# Reshaping a nanobody against a helical DUF2384 surface

A tyrosine stood out on the target's helical face, where its ring joined neighboring isoleucines and an alanine in a nonpolar patch bordered by serines and lysines. The target was a DUF2384 domain-containing protein from Pseudoalteromonas, and the binder was a nanobody (VHH).

Target sequence: MTRSNVNLESTESALVALKAFFSIMTQWRVSEEEQRILLGNPTNEVFETWKCGEATSLEKDVFMRISYVIGIYKNLMTLFPKQNQANEWLHKPNKAFDGSTALGLMLLGQTVHLREVRRYLDAQL

Starting nanobody: QVQLVESGGGLVQAGGSLRLSCAASGFTFDFNIMRWYRQAPGKEREWVAAIDSLFGYTYYADSVKGRFTISRDNAKNTVYLQMNSLKPEDTAVYYCNVYIFPGGEGPENYWGQGTQVTVSA

Computed backbone of the complex, before any changes:
């Protein structure tokens, strides 16, 4: 098996990853400003190219952020019997986050915040 | 650890059909992208089709769009490539690939051994 540099193969992978991310953002009803924060605050111009499917590459950090978001989504779909319940969970105050929402924690803007929510949900499975 | 095993290649006349399979093992539940590539003698490896593990969105190179269909059986962790209306220019070794999004380390990229597809005139 050969591992390859993410930059060398990232065009097709960037397209696929971003399409999955934006599909999740639509389901979670996360605003575009919030989406930019989750992606690591790309400029508006870069963000628009990503939305239009015109990304040519993504940095490792952006792929990692998307991976955590997808993991959160999958865990929620496992934990909740109905999709609308899974999609609403991020918006509800939670004692595990000292009364804040999971989305509020995720919007603090660093990759570690996405990891924390992902790890919380992993423990619930 | 990660293993990809292609099957279903062979010799077929132009206009015919083949179905390739790629059985995948050795990875778990995170997001992944299963892909087919092909390489003809003396040419660079080229991307053919992709499917994601989450929503099942499919993607195709222009050269195969409308003729090839990628699909996935998540229970079997197996990807298929249905190839219809085959042309001699489709002759190549077809490779299965998985692009896995592990947390913290960045994406990983794994290849199968390939299966030969030969399309005679």
């Amino acid at each position: 098996m050969t591992r390859s540099n993410v930059n060398l193969e990232s065009t097709e992978s960037a397209l696929v990853a971003l399409k999955a991310f934006f599909s999740i953002m639509t389901q979670w009803r996360v605003s575009e400003e919030e989406q930019r924060i989750l992606l690591g605050n790309p400029t508006n111009e870069v963000f628009e190219t990503w939305k239009c499917g015109e990304a040519t590459s993504l940095e490792k950090d952006v792929f990692m952020r998307i991976s955590y978001v997808i993991g959160i989504y999958k865990n929620l779909m496992t934990l909740f019997p109905k999709q609308n319940q899974a999609n609403e969970w991020l918006h509800k105050p939670n004692k595990a986050f000292d009364g804040s929402t999971a989305l509020g924690l995720m919007l603090l803007g660093q990759t570690v915040h996405l990891r924390e929510v992902r790890r919380y949900l992993d423990a619930q499975l | 650890q990660v293993q990809l095993v292609e099957s279903g290649g062979g010799l077929v006349q132009a206009g015919g059909s083949l179905r390739l399979s790629c059985a995948a093992s050795g990875f778990t539940f995170d997001f992944n992208i299963m892909r087919w590539y092909r390489q003809a003698p003396g040419k660079e490896r080229e991307w053919v089709a992709a499917i994601d593990s989450l929503f099942g969105y499919t993607y195709y190179a222009d050269s195969v769009k409308g003729r090839f269909t990628i699909s996935r059986d998540n229970a079997k962790n197996t990807v298929y490539l249905q190839m219809n209306s085959l042309k001699p220019e489709d002759t190549a070794v077809y490779y299965c690939n998985v692009y896995i999004f592990p947390g913290g380390e960045g994406p990983e990229n794994y290849w199968g051994q390939g299966t030969q597809v030969t399309v005679s005139a």

Every structure and outcome here reflects a computed view of the interface, and none was measured in a lab. Residues are numbered sequentially along each chain, without an antibody numbering scheme.

In the starting model, binder Phe31, Leu54 and Phe55 covered the patch formed by target Ala20, Ile24, Ile70 and Tyr73, while CDR3 lay against target Phe63 and Ser67. A script chose the mutations, all in the binder. Each candidate was built on the baseline, the best design up to that point, and compared with it.

## The rim of the site

Introduced into this binder, R35I, D52Q and P107D were a large setback for predicted binding. In CDR1, Arg35 had hydrogen-bonded to target Ser13, which isoleucine only grazed. In CDR2, Gln52 rested more fully on target Val16 than aspartate had. In CDR3, Asp107 gave up proline's packing against target Phe63 for a faint contact with target Lys60.

Elsewhere, binder Phe29, Phe31 and Glu108 lost their respective contacts with target Lys74, Ala20 and Arg3. The lost hydrogen bonding and packing may have outweighed the gain, but no single mutation could be blamed.

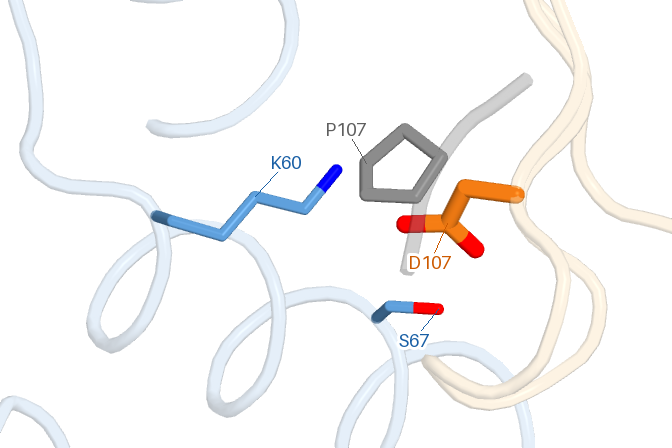
P107D is shown with the old binder laid onto the new pose, the old side chain in gray, the new one in orange, and target Lys60 and Ser67 in blue. Only one of the repeated predictions is pictured each time, with dashes for its possible hydrogen bonds; the text goes by what most predictions agree on, which may be fewer bonds.

In the mutant carrying Y57Q, E108Q and Y110T, predicted target binding was roughly preserved. Tyr57 in CDR2 had leaned on target Lys19 and hydrogen-bonded to target Ser23. In CDR3, Glu108 had formed a salt bridge with target Arg3, and Tyr110 had brushed the target's N-terminus. None of the replacements held a steady contact.

The pose shifted, bringing binder Tyr37 onto target Glu9 and binder Ala50 onto target Glu12, while binder Phe31, Tyr99 and Phe101 each lost some packing. Gains and losses may have cancelled, and the baseline stayed.

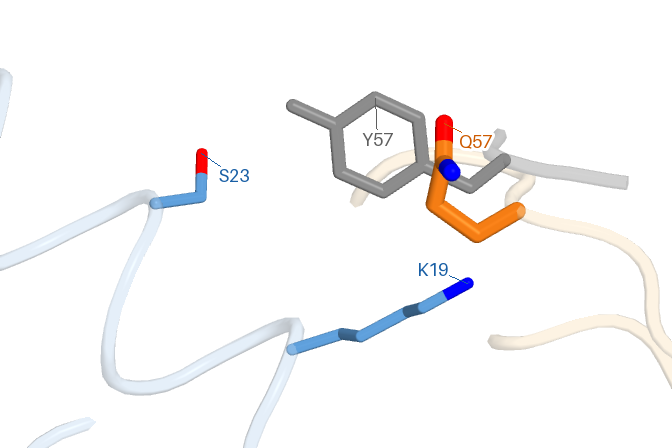
Y57Q is shown with target Lys19 and Ser23.

Were the binder to take on G56S, the expected result would be essentially no change in binding. Neither glycine nor serine at this CDR2 position had a lasting contact with the target, so the small added side chain apparently had little to help or hinder. It was not kept.

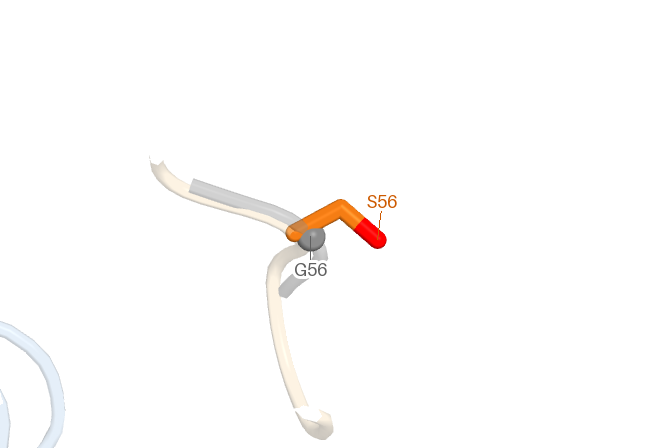
G56S is shown with no target residue close enough to be drawn.

Introducing D30N was a setback for predicted binding. The backbone of Asp30, in CDR1, had hydrogen-bonded to target Lys74, whereas Asn30 scarcely reached that lysine. The salt bridge from binder Glu108 to target Arg3 also disappeared. Asparagine is about the size of aspartate but uncharged, so the negative charge may have helped hold the loop near the lysine.

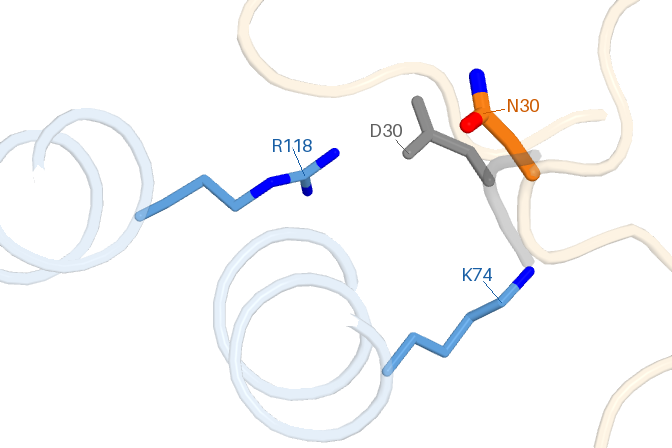
D30N is shown with target Lys74 and Arg118.

## CDR2 and the patch around target Tyr73

For the mutant with L54H, F55R and Y57D, predicted target binding was greatly diminished. Binder Leu54 had lain against target Ile70, Tyr73 and Lys74, binder Phe55 against target Ala20, Ser23, Ile24 and Tyr73, and binder Tyr57 against target Lys19 and Ser23. The mutant could not be placed reliably, leaving its contacts unknown. Burying polar or charged groups on a nonpolar surface strips them of water without supplying partners, a plausible cost for this trio.

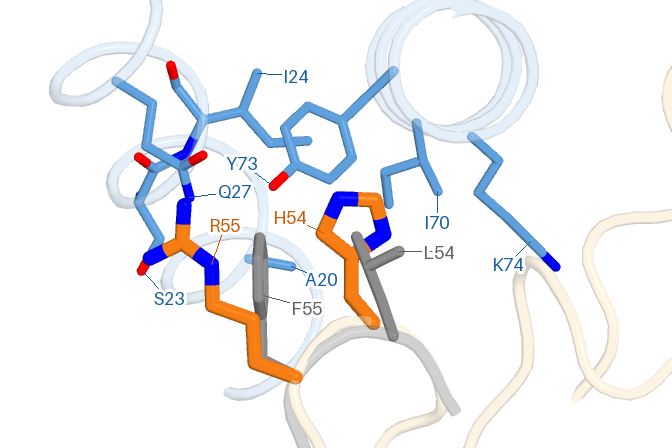
F55R and L54H are shown with the variant laid onto the earlier design's pose, near target Ala20, Ile24, Ile70, Tyr73 and Lys74.

Were the binder to adopt F55L, Y57L and F101L, the modelled result would be a loss of binding strength. Leu55 retained target Ala20 and Tyr73 but no longer reached Ser23 or Ile24. Leu57 sat on target Lys19 and Ala20, without the hydrogen bond to Ser23. In CDR3, Leu101 kept packing against target Phe63 and Ser67 but lost Ala17 and the backbone hydrogen bond to Ser67.

The pose moved as well. Binder Thr58 gained a backbone hydrogen bond to target Lys19, while binder Phe31, Tyr59 and Glu108 lost contacts. Leucine is hydrophobic, but it probably covered this surface less completely than the rings had.

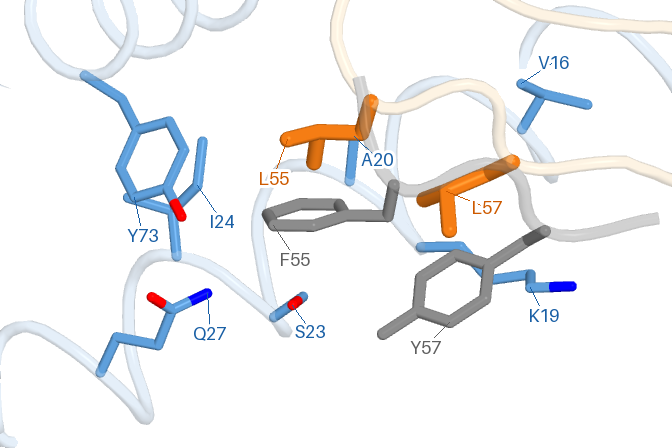
F55L and Y57L are shown with target Lys19, Ala20, Ser23, Ile24 and Tyr73.

Introduced together, F29G, F55N and P107V were a severe setback for computed binding. In the baseline, the backbone of CDR1 Phe29 had bonded to target Lys74, Phe55 had covered the nonpolar patch, and Pro107 had met target Phe63. No trustworthy pose emerged for the candidate. A small, polar asparagine seemed a poor substitute for the ring, and glycine may have loosened CDR1, though these effects could not be separated.

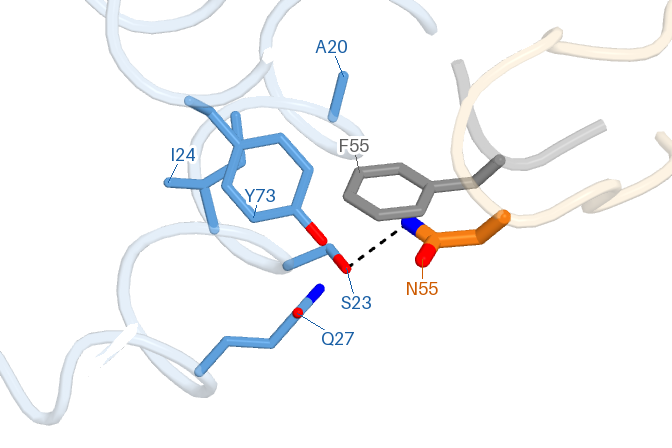
F55N is shown with target Ala20, Ser23, Ile24, Gln27 and Tyr73.

## The middle of CDR3

In mutant G106N, modelled target binding was about preserved. Asparagine, like the glycine before it, only skimmed target Lys60. Binder Glu108 lost its salt bridge to target Arg3 at no evident cost, suggesting that this pairing contributed little.

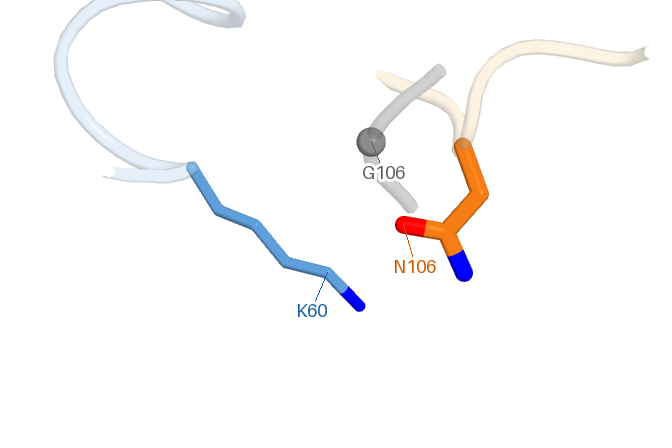
G106N is shown with target Lys60.

Were the binder to take on E105D, the predicted result would be little or no change in binding. Glu105 had no stable partner on the target, and the shorter aspartate made only glancing contact with target Met64. Keeping the same charge at a peripheral position probably altered little, and the starting design remained the baseline.

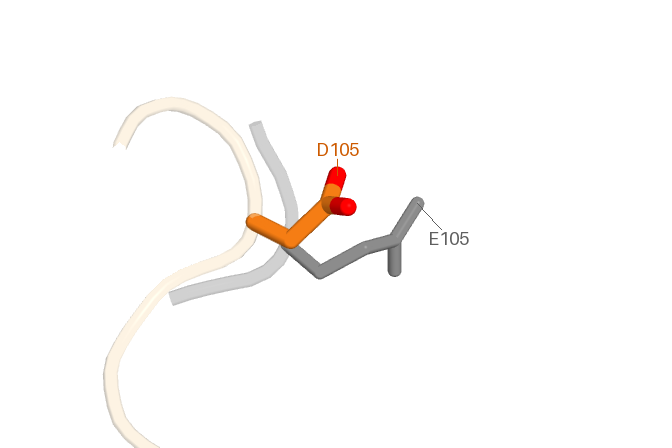
E105D is shown with the old binder laid onto the new pose and no target residue near enough to be drawn.

## CDR1 and CDR2 across the target helices

Introduced on its own, F31H was a large setback for predicted binding. Phe31 in CDR1 had spanned target Ala20 and Ile70, and with histidine there the complex had no dependable pose. Histidine is also a flat ring, but it is smaller and its nitrogens need hydrogen-bond partners. This single mutation suggested that the site called for a nonpolar side chain.

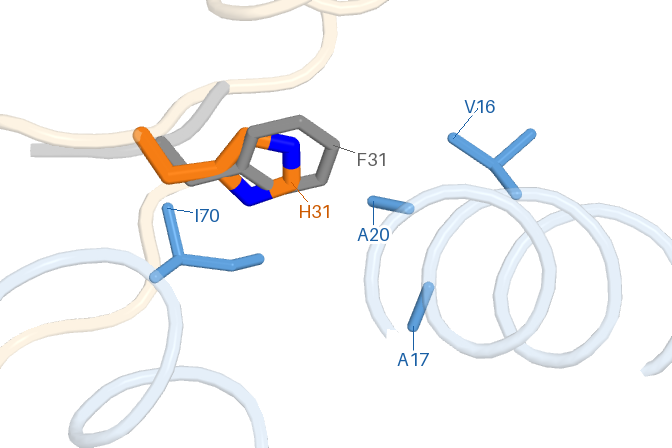
F31H is shown with target Val16, Ala17, Ala20 and Ile70.

In mutant L54V, computed target binding was sharply diminished. Valine still met target Tyr73 and Lys74 but lost leucine's contact with target Ile70, and binder Glu108 again parted from target Arg3. Valine is a carbon shorter and branches next to the backbone, so reach and shape seemed to matter even when nonpolar character was conserved.

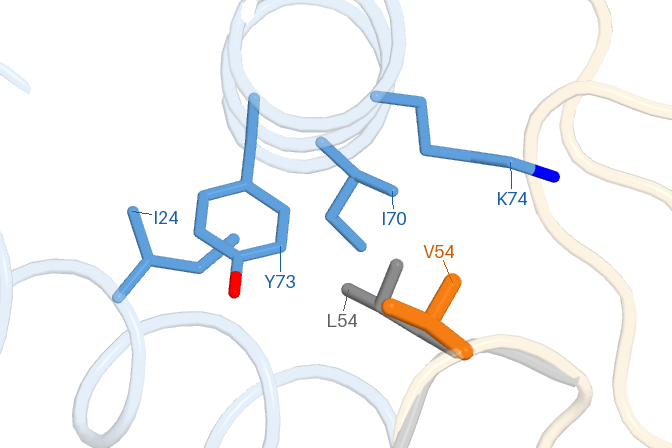
L54V is shown with target Ile24, Ile70, Tyr73 and Lys74.

Were the binder to carry I33M, F55Y and Y110D, the expected result would be a major loss of binding. Ile33 in CDR1 had nestled against target Ser13 and Val16, Phe55 had occupied the nonpolar patch, and Tyr110 had lightly touched the target's N-terminus. The new pose was too uncertain to interpret. A buried hydroxyl at position 55, a more flexible methionine or the added charge could each have contributed.

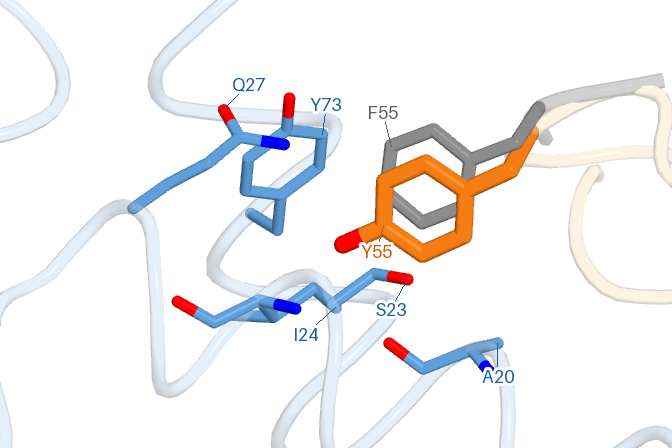
F55Y is shown with the variant laid onto the earlier design's pose, near target Ala20, Ser23, Ile24 and Tyr73.

## CDR3 and the neighboring loops

Introduced into this binder, G103S was an improvement for predicted binding. Both glycine and serine at this CDR3 position only grazed target Ser67 and Tyr68, and the salt bridge from binder Glu108 to target Arg3 was lost, so the contacts did not explain the gain. Serine allows fewer backbone conformations and may have steadied the loop. This candidate became the baseline.

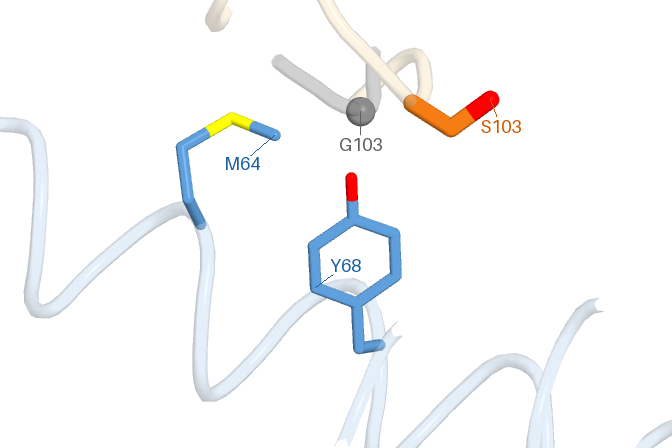
G103S is shown with target Met64 and Tyr68.

In the mutant that added D30N, F55L and G106F, predicted target binding was greatly diminished. In the new baseline, Phe55 still covered its patch, while Asp30 only brushed target Lys74 and Gly106 brushed target Lys60 and Met64. The candidate gave no reliable pose. D30N and F55L had each appeared in an earlier setback, and a bulky ring at position 106 may have added strain, but their shares were unknown. None was kept.

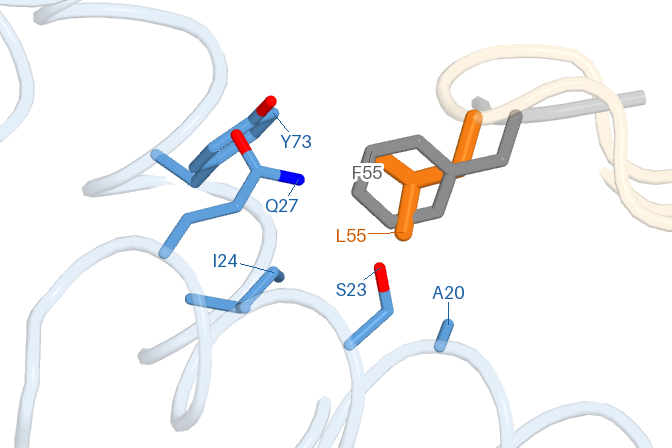
F55L is shown with target Ala20, Ser23, Ile24, Gln27 and Tyr73.

Were the baseline to take on R35K, Y57F and N109D, the modelled result would be an improvement in binding. Arg35 had by now hydrogen-bonded to target Ser10 and Ser13 and formed a salt bridge with target Glu12, whereas Lys35 kept only the bond to Ser13. Phe57 stayed against target Lys19 and Ser23 without tyrosine's hydrogen bond, suggesting that the hydroxyl was dispensable.

In CDR3, Asp109 lightly touched target Glu9, where asparagine had held no contact, and binder Tyr99 gained packing on target Phe63. With polar bonds lost, the contacts offered no clear reason for the gain. All three mutations joined G103S in the baseline.

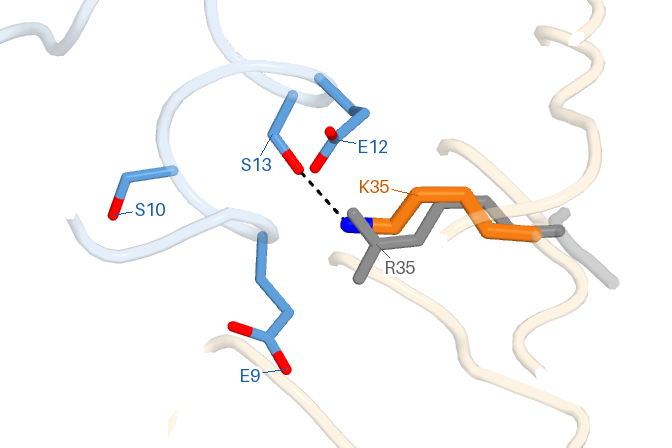
R35K is shown with target Glu9, Ser10, Glu12 and Ser13.

Introduced into that baseline, D52E, P107G and E108R were an improvement for predicted binding. The longer Glu52 settled against target Val16, which aspartate had hardly reached. Pro107 had no steady contact by this stage, and Glu108 had been paired with target Lys60. Their replacements both skimmed target Leu8, and that salt bridge was gone.

Elsewhere, binder Lys35 gained a hydrogen bond to target Ser10, and binder Ser103 bonded to target Arg118 and the backbone of target Ser67. CDR3 may have resettled in a way that put the earlier serine to use, although no mutation could be credited alone. All three were carried forward.

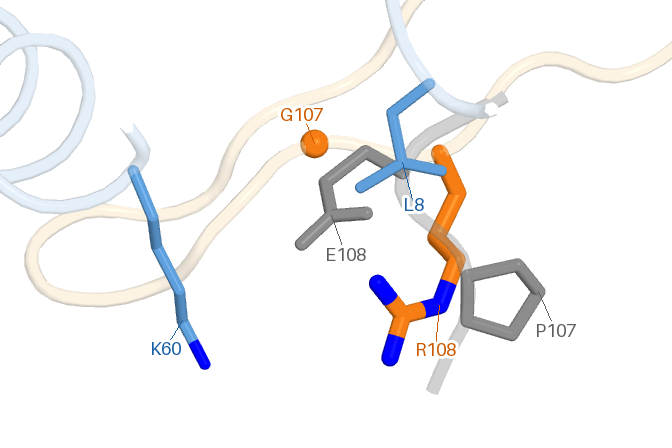
E108R and P107G are shown with target Leu8 and Lys60.

## The whole interface

The best design combined R35K, D52E, Y57F, G103S, P107G, E108R and N109D. It was predicted to bind far better than the starting nanobody, with a confidently modelled interface.

Final nanobody: QVQLVESGGGLVQAGGSLRLSCAASGFTFDFNIMKWYRQAPGKEREWVAAIESLFGFTYYADSVKGRFTISRDNAKNTVYLQMNSLKPEDTAVYYCNVYIFPSGEGGRDYWGQGTQVTVSA

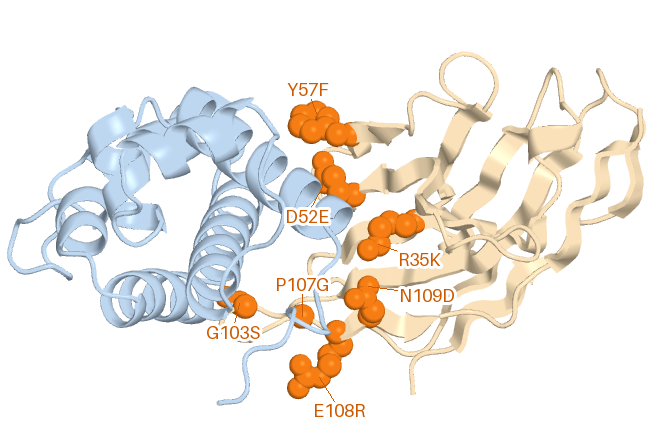
The whole final complex is shown with the target in pale blue, the binder in pale orange, and side chains that differ from the start as orange spheres.

The predictions favored well-fitted nonpolar side chains over target Ala20, Ile24, Ile70 and Tyr73. Single mutations supported phenylalanine at binder position 31 and leucine at 54. Every candidate that replaced binder Phe55 also fared worse, though always with other mutations present. Around this core, the best model placed binder Ile33, Glu52 and Tyr59 on target Val16, binder Phe57 on target Ser23, and binder Tyr99 and Phe101 on target Phe63.

At the polar edges, the predictions favored aspartate over asparagine at binder position 30 and serine over glycine at 103. The preferred combination also kept a hydrogen-bond donor, binder Lys35, facing target Ser10 and Ser13. Salt bridges from binder position 108 appeared dispensable, and binder positions 56, 105 and 106 tolerated modest changes. Above all, the predictions argued against shortening the core side chains or making them polar.